The starting design was an antibody Fv that sat against a helix, the following loop and a short stretch of strand on an ABM domain-containing protein from Pseudomonadota.

Target: MPNDLVIIALVQAKPGHERALVQAQAKLVQVVREQPGCISYELHEAIDQPGRVVFFERWLDRTSWERHMRGGHMDAFRANAGPLIGAFELLQLRQVA

Starting design: VH: QVQLQESGPGLVKPSETLSLTCTVSGFSIRYYRVHWVRQAPGKGLEWLGVIILTRRVDYNTPFTSRLTISVDTSKNQFSLKLSSVTAADTAVYYCARSSGEGLGHWGQGTLVTVSS VL: EIVLTQSPDFQSVTPKEKVTITCRASQSVSNGMHWYQQKPDQSPKLLIKHTSELVSGIPSRFSGSGSGTDFTLTINSLEAEDAATYYCQQKDYDRRTFGQGTKLEIK

Here is the predicted structure of the unmutated complex.
Amino acid sequence: MPNDLVIIALVQAKPGHERALVQAQAKLVQVVREQPGCISYELHEAIDQPGRVVFFERWLDRTSWERHMRGGHMDAFRANAGPLIGAFELLQLRQVA
Amino acid sequence: QVQLQESGPGLVKPSETLSLTCTVSGFSIRYYRVHWVRQAPGKGLEWLGVIILTRRVDYNTPFTSRLTISVDTSKNQFSLKLSSVTAADTAVYYCARSSGEGLGHWGQGTLVTVSS
Amino acid sequence: EIVLTQSPDFQSVTPKEKVTITCRASQSVSNGMHWYQQKPDQSPKLLIKHTSELVSGIPSRFSGSGSGTDFTLTINSLEAEDAATYYCQQKDYDRRTFGQGTKLEIK
Repeated sequence: MPNDLVIIALVQAKPGHERALVQAQAKLVQVVREQPGCISYELHEAIDQPGRVVFFERWLDRTSWERHMRGGHMDAFRANAGPLIGAFELLQLRQVA
Repeated sequence: QVQLQESGPGLVKPSETLSLTCTVSGFSIRYYRVHWVRQAPGKGLEWLGVIILTRRVDYNTPFTSRLTISVDTSKNQFSLKLSSVTAADTAVYYCARSSGEGLGHWGQGTLVTVSS
Repeated sequence: EIVLTQSPDFQSVTPKEKVTITCRASQSVSNGMHWYQQKPDQSPKLLIKHTSELVSGIPSRFSGSGSGTDFTLTINSLEAEDAATYYCQQKDYDRRTFGQGTKLEIK
């Protein structure tokens, strides 16, 4: 709750790679939800902008999230899906209300 | 070395409450999902519920009125209470931890018999 | 609720045979299928996670495949120690369900 780390990641696929990227991202979600300290991990697709997605994540603490980001599953995802990403922004947040 | 161990009475009378504890070592339950699963003699595995990082509990639907799963973080233990038991609740009870996408670590199981 | 139905319930097998066990889900499974082996008087043991990922330490004669509602566990060249009951299991959010089990016995 108040001490949780909230992550919002905003991603835009490169033109022509929208379906491939979102499919890889959906597959990643299955693995991440089981990672130590992961409270929730949601992938949201923009209603009218193909390849635009938002990850909404809640983690027990920063240590858990950082361990996940260094994990082999993330290495594999970046190797396979990283070239398909056109834009990326990540926000580390604390819930205020 | 990840280890889970079930403990509790092996015999419970009908209509009473079945109470079990799982003691874990090699990890902190605060960071993991831990589960109860049971198996009636000669039958298959039945998932009962999960404690999610000590924050929330999800129960298998048929058990929502009778089953309580709780945690004692200071002892690294979690527990099961199943009220109003009948002979149908006779089973081996397992505690387990999720490992990635599956249940990768299991206790040895403890048989609980419901009998007068 | 997602129901998992395994086939067959029971099979008598000969060493070195190829054995195939199926698991059919009542609805499409989004998180893949996990497979367990259970020998008499032992706890279940995870063999395969997420449909086809072999767990470390599990012999390579075990493999898994499938998607949607249809999943398969294959034992390529069965060994005597593989006599056991096998369960499929799916995850829907944090909730788990198991198939009814498939018992393999050696002739």

All structures and binding outcomes here were computed, not measured. Numbering is sequential along each chain, and residues without a VH or VL label belong to the target.

VL Lys91 and VL Arg96 formed salt bridges with target Glu34, and VH Arg55 formed one with Asp4. VH Tyr31 and VH Arg33 hydrogen-bonded to the target backbone. Each candidate was made from the best design so far, called the parent.

The first candidate put histidine in place of VH Tyr31 and isoleucine in place of VH Leu53. The tyrosine had hydrogen-bonded to Gly37 and Asp61 and leaned on Leu60, while the leucine covered Gly37 through Ile39. Computed binding went down sharply. No reliable pose emerged, and neither substitution could be singled out.

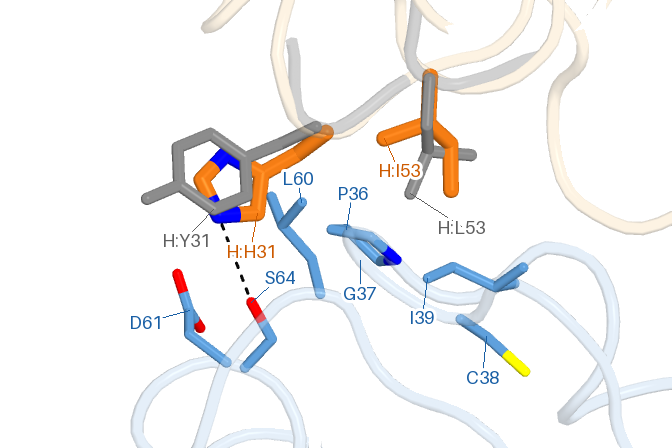
Histidine in place of VH Tyr31 and isoleucine in place of VH Leu53 near target Gly37, Ile39 and Asp61, with old side chains gray, new ones orange and target residues blue. Only one of the repeated predictions is pictured each time, with dashes for its possible hydrogen bonds; the text goes by what most predictions agree on, which may be fewer bonds.

Next came lysine in place of both VH Arg33 and VH Leu53. The arginine had hydrogen-bonded to the backbone of target Arg33 and Cys38, beside the leucine's patch. The pair was predicted to impair binding, and the pose was uncertain. Lysine may lack arginine's ability to span separate carbonyls.

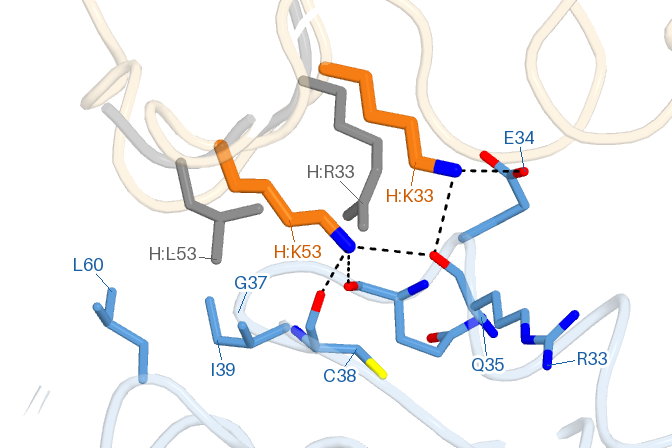
Lysine in place of VH Arg33 and VH Leu53, near target Arg33, Cys38 and Ile39.

Tryptophan in place of VH Arg55, the partner of Asp4, came with serine in place of VH Glu101, which had grazed Gln30 and Glu34. The modelled interface deteriorated badly. The Fv could not be placed reliably, so loss of the salt bridge was only a plausible cause.

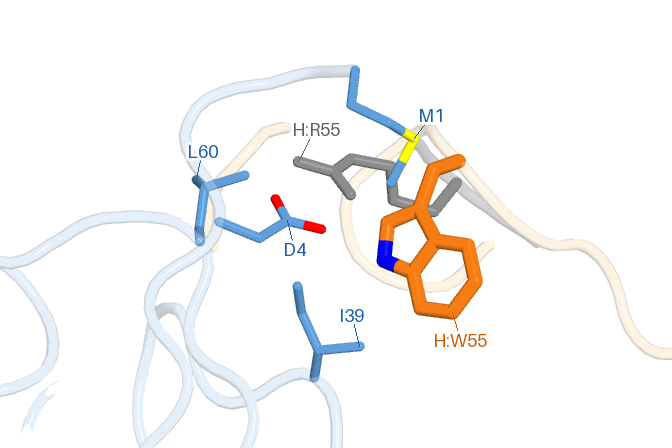
Tryptophan in place of VH Arg55, near target Asp4 and Ile39.

Another candidate had threonine in place of VH Ser99, which lacked a steady contact, and alanine in place of VL Ser30, which brushed Gln30. Computed binding went up, and this became the parent. The threonine just reached Glu34 and the alanine made no lasting contact. However, VH Ser98 now hydrogen-bonded to Glu34, VH Arg33 rested against it, and VL Lys91 bonded to the Gln30 backbone, suggesting an indirect benefit.

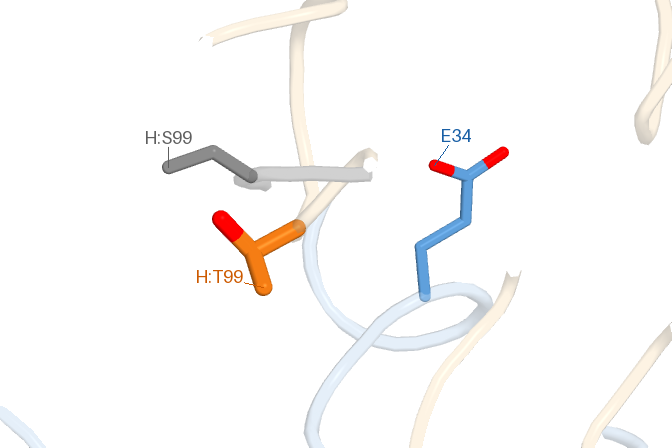
Threonine in place of VH Ser99, near target Glu34.

Valine was then tried in place of VL Tyr93, whose ring lay against target Arg33. The modelled interface deteriorated. Valine, probably too short, lost that contact, and the bond from VH Ser98 to Glu34 also disappeared.

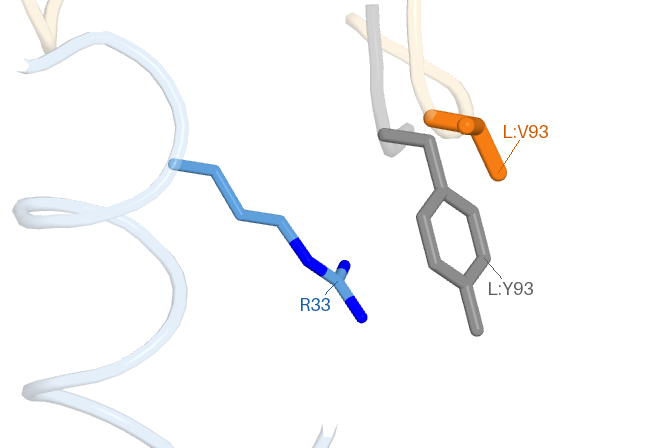
Valine in place of VL Tyr93, near target Arg33.

Histidine in place of VH Tyr31, the contact for Gly37, Leu60 and Asp61, was next paired with arginine in place of VH Gly100, which skimmed Gln30, Val31, Glu34 and Gln35. Computed binding fell steeply, with no dependable pose. Losing the tyrosine or crowding the helix could each have contributed.

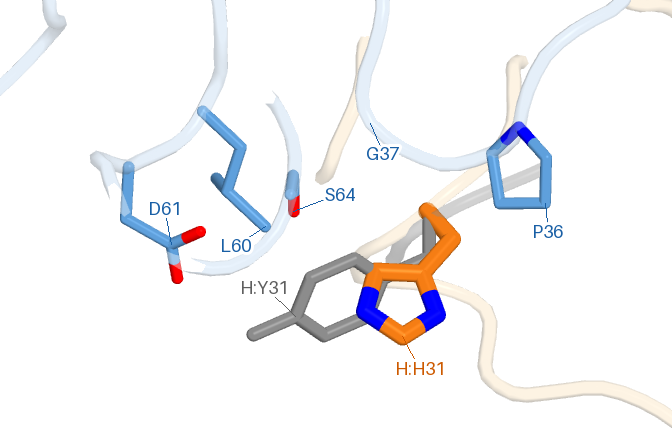
Histidine in place of VH Tyr31, near target Gly37, Leu60 and Asp61.

A single substitution put histidine in place of VH Arg55, which had paired with Asp4. It was predicted to impair binding severely. Histidine touched Met1 and Ile39 but offered Asp4 only a hydrogen bond. Despite new contacts elsewhere, VH Arg33 and VH Ser98 both let go of Glu34. Since histidine is shorter and mostly neutral, arginine's reach and charge probably mattered.

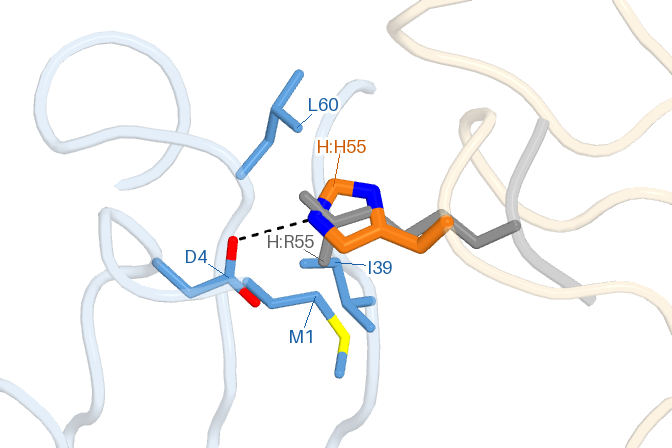
Histidine in place of VH Arg55, near target Met1, Asp4 and Ile39.

Asparagine in place of VH Arg33 was combined with lysine in place of VH Thr99. The arginine had held the target backbone and pressed on Glu34, which the threonine only grazed. The modelled interface deteriorated greatly. Neither new residue kept a contact, the Fv shifted, and VL Asn31 left Gln30, consistent with the arginine serving as an anchor.

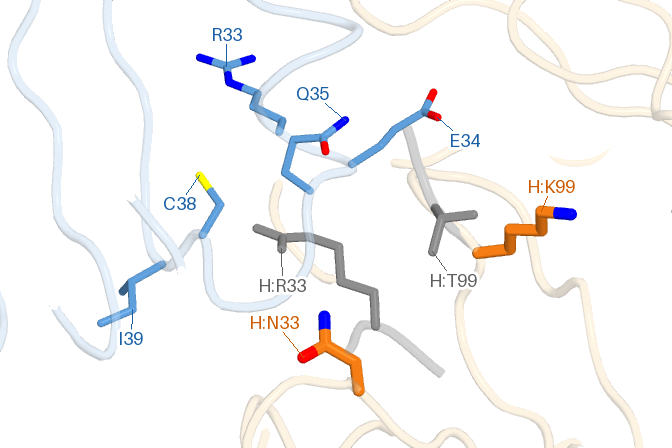
Asparagine in place of VH Arg33 and lysine in place of VH Thr99, near target Arg33, Glu34 and Cys38.

Proline went in place of VH Gly100, which had only light contact with the end of the target helix. This was predicted to improve binding and was carried forward. Proline nestled against Val31, Glu34 and Gln35, while VH Arg33 and VH Arg56 gained hydrogen bonds to the Ile39 backbone. Its compact ring probably filled space and stiffened the loop.

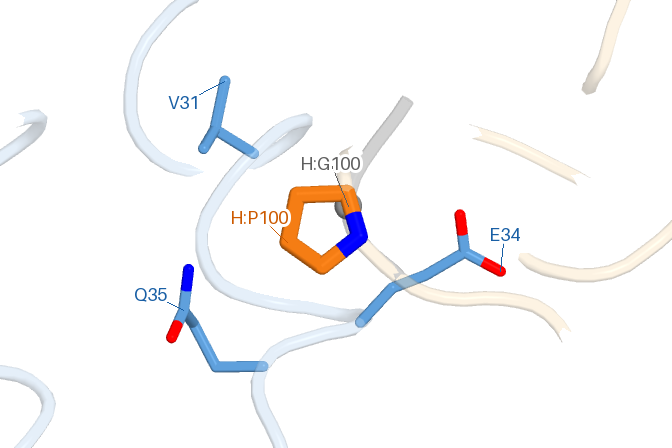
Proline in place of VH Gly100, near target Val31, Glu34 and Gln35.

The next candidate had asparagine in place of both VH Ser98 and VL Arg96, respectively a hydrogen-bond partner and a salt-bridge partner of Glu34. Computed binding went down. VH Asn98 kept the hydrogen bond, but VL Asn96 lost contact and the proline's packing loosened. The missing salt bridge seemed the likelier cause.

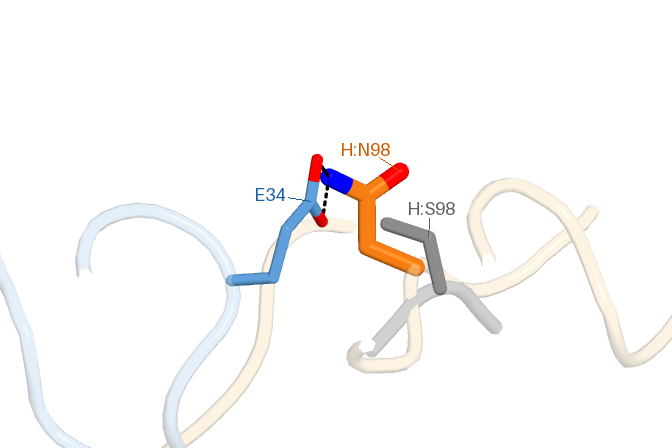
Asparagine in place of VH Ser98, near target Glu34.

Serine was restored in place of VL Ala30, which had no stable contact. Computed binding was essentially unchanged, and the parent stayed. The serine merely brushed Gln30, suggesting that VH Thr99 had supplied the earlier paired gain.

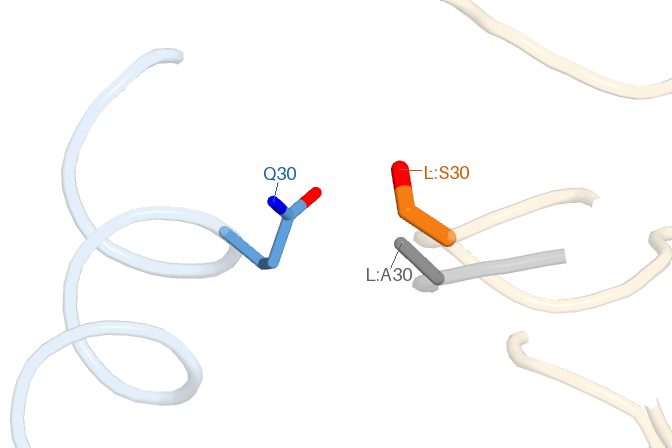
Serine in place of VL Ala30, near target Gln30.

Serine in place of VH Arg55 and leucine in place of VL Arg96 changed the partners of Asp4 and Glu34. The modelled interface deteriorated sharply. Both salt bridges vanished, and extra packing by VH Tyr31 apparently could not compensate.

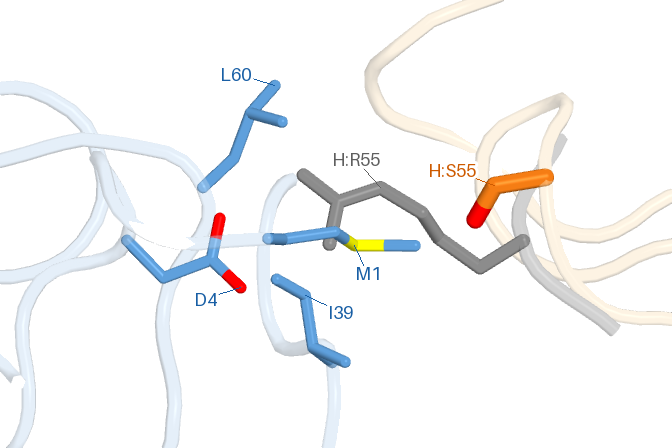
Serine in place of VH Arg55, near target Met1 and Asp4.

Leucine in place of VH Tyr31 came with methionine in place of VH Tyr32. The first ring had engaged Gly37, Leu60 and Asp61, and the second Pro36. Computed binding dropped a long way. Leucine touched only Pro36 and methionine found no steady partner, so hydrophobic bulk alone seemed insufficient.

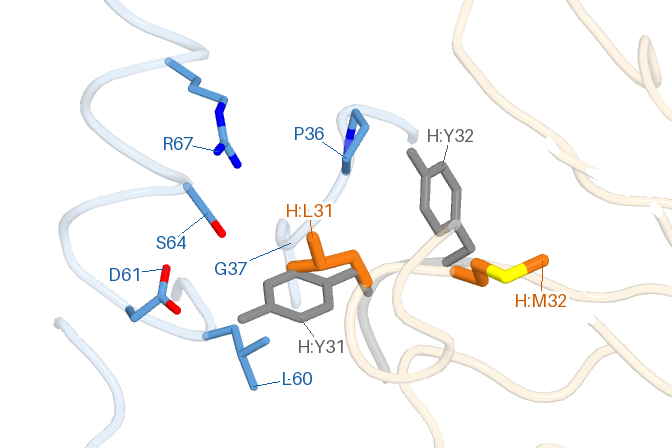
Leucine in place of VH Tyr31 and methionine in place of VH Tyr32, near target Pro36, Leu60 and Asp61.

Isoleucine was put in place of both VH Arg30, which rested on Leu60, and VH Leu53, which covered Gly37 through Ile39. The pair was predicted to impair binding greatly. Most packing survived, although VH Arg33 lost its bond to Ile39. The contacts did not explain so large a drop.

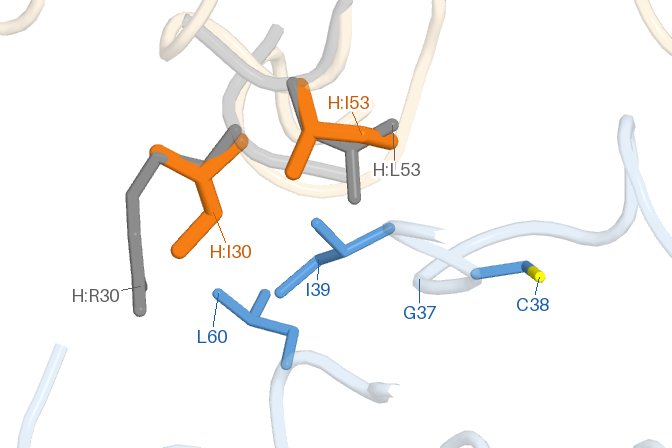
Isoleucine in place of VH Arg30 and VH Leu53, near target Cys38, Ile39 and Leu60.

Serine then went in place of both VH Leu53, on that same patch, and VH Thr54, which had no consistent contact. The modelled interface improved, giving a new parent. VH Ser53 only grazed Leu60 and VH Ser54 stayed clear, but VH Arg30 gained a salt bridge with Asp61, and VH Tyr31 settled onto Pro36 and Asp61. Less bulk may have let the neighbouring loop seat more closely.

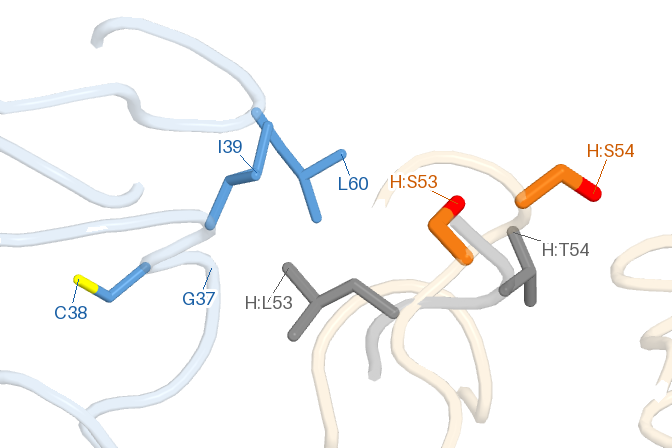
Serine in place of VH Leu53 and VH Thr54, near target Gly37, Ile39 and Leu60.

Histidine in place of VH Tyr31 was joined by glutamine in place of VL Asn31. The tyrosine by now spanned Pro36, Gly37, Leu60, Asp61 and Ser64, and the asparagine hydrogen-bonded to Gln30. Computed binding went down steeply. Both new residues kept the hydrogen bonds, but histidine no longer packed against Pro36, Asp61 or Ser64. Its smaller ring was the likelier cause, though it was never tested alone.

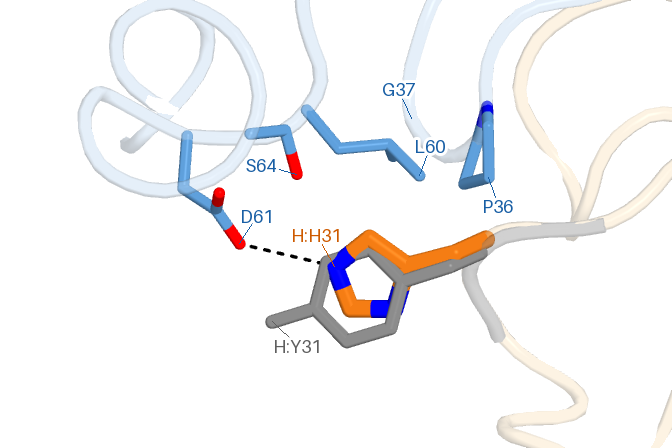
Histidine in place of VH Tyr31, near target Pro36, Asp61 and Ser64.

Threonine was tried in place of VH Ser53, which lightly touched Leu60. The modelled interface deteriorated. Threonine pressed against Gly37, while the VH Arg30 salt bridge and the added VH Tyr31 packing were lost, supporting the idea that bulk here hindered the neighbouring loop.

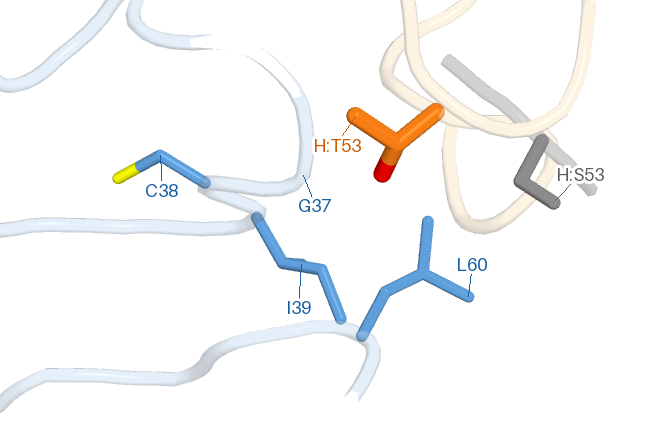
Threonine in place of VH Ser53, near target Gly37 and Leu60.

The best design overall carried VH Ser53, VH Ser54, VH Thr99, VH Pro100 and VL Ala30. Its interface was confidently modelled, and its predicted binding was far better than the start's.

Final design: VH: QVQLQESGPGLVKPSETLSLTCTVSGFSIRYYRVHWVRQAPGKGLEWLGVIISSRRVDYNTPFTSRLTISVDTSKNQFSLKLSSVTAADTAVYYCARSTPEGLGHWGQGTLVTVSS VL: EIVLTQSPDFQSVTPKEKVTITCRASQSVANGMHWYQQKPDQSPKLLIKHTSELVSGIPSRFSGSGSGTDFTLTINSLEAEDAATYYCQQKDYDRRTFGQGTKLEIK

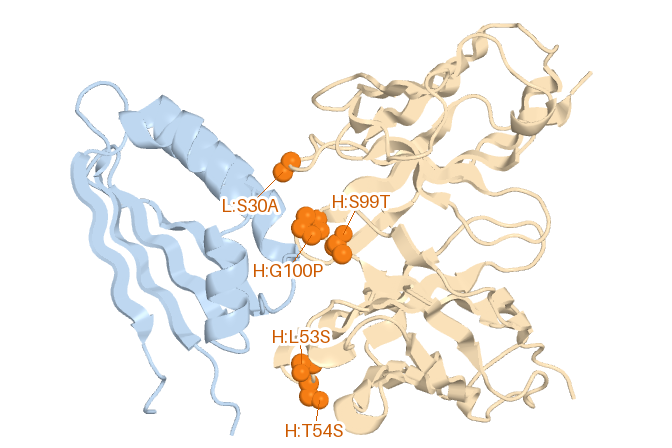
The whole final complex, with the target pale blue, the binder pale orange and side chains that differ from the start as orange spheres.

The predictions favored surrounding target Glu34 with positive charge and hydrogen-bond donors, supplied by VL Lys91, VL Arg96 and VH Ser98. They also favored long arginines at VH 55 for Asp4 and at VH 33 for the exposed backbone, with VH Arg30 meeting Asp61. Packing was best served by tyrosines at VH 31, VH 32 and VL 93, and by VH Pro100 against the helix, next to VH Thr99. A small serine suited VH 53, while VL 30 accepted alanine or serine. The models argued against removing the salt bridges, shrinking the tyrosines or adding bulk at VH 53, although several of those preferences rested on paired substitutions.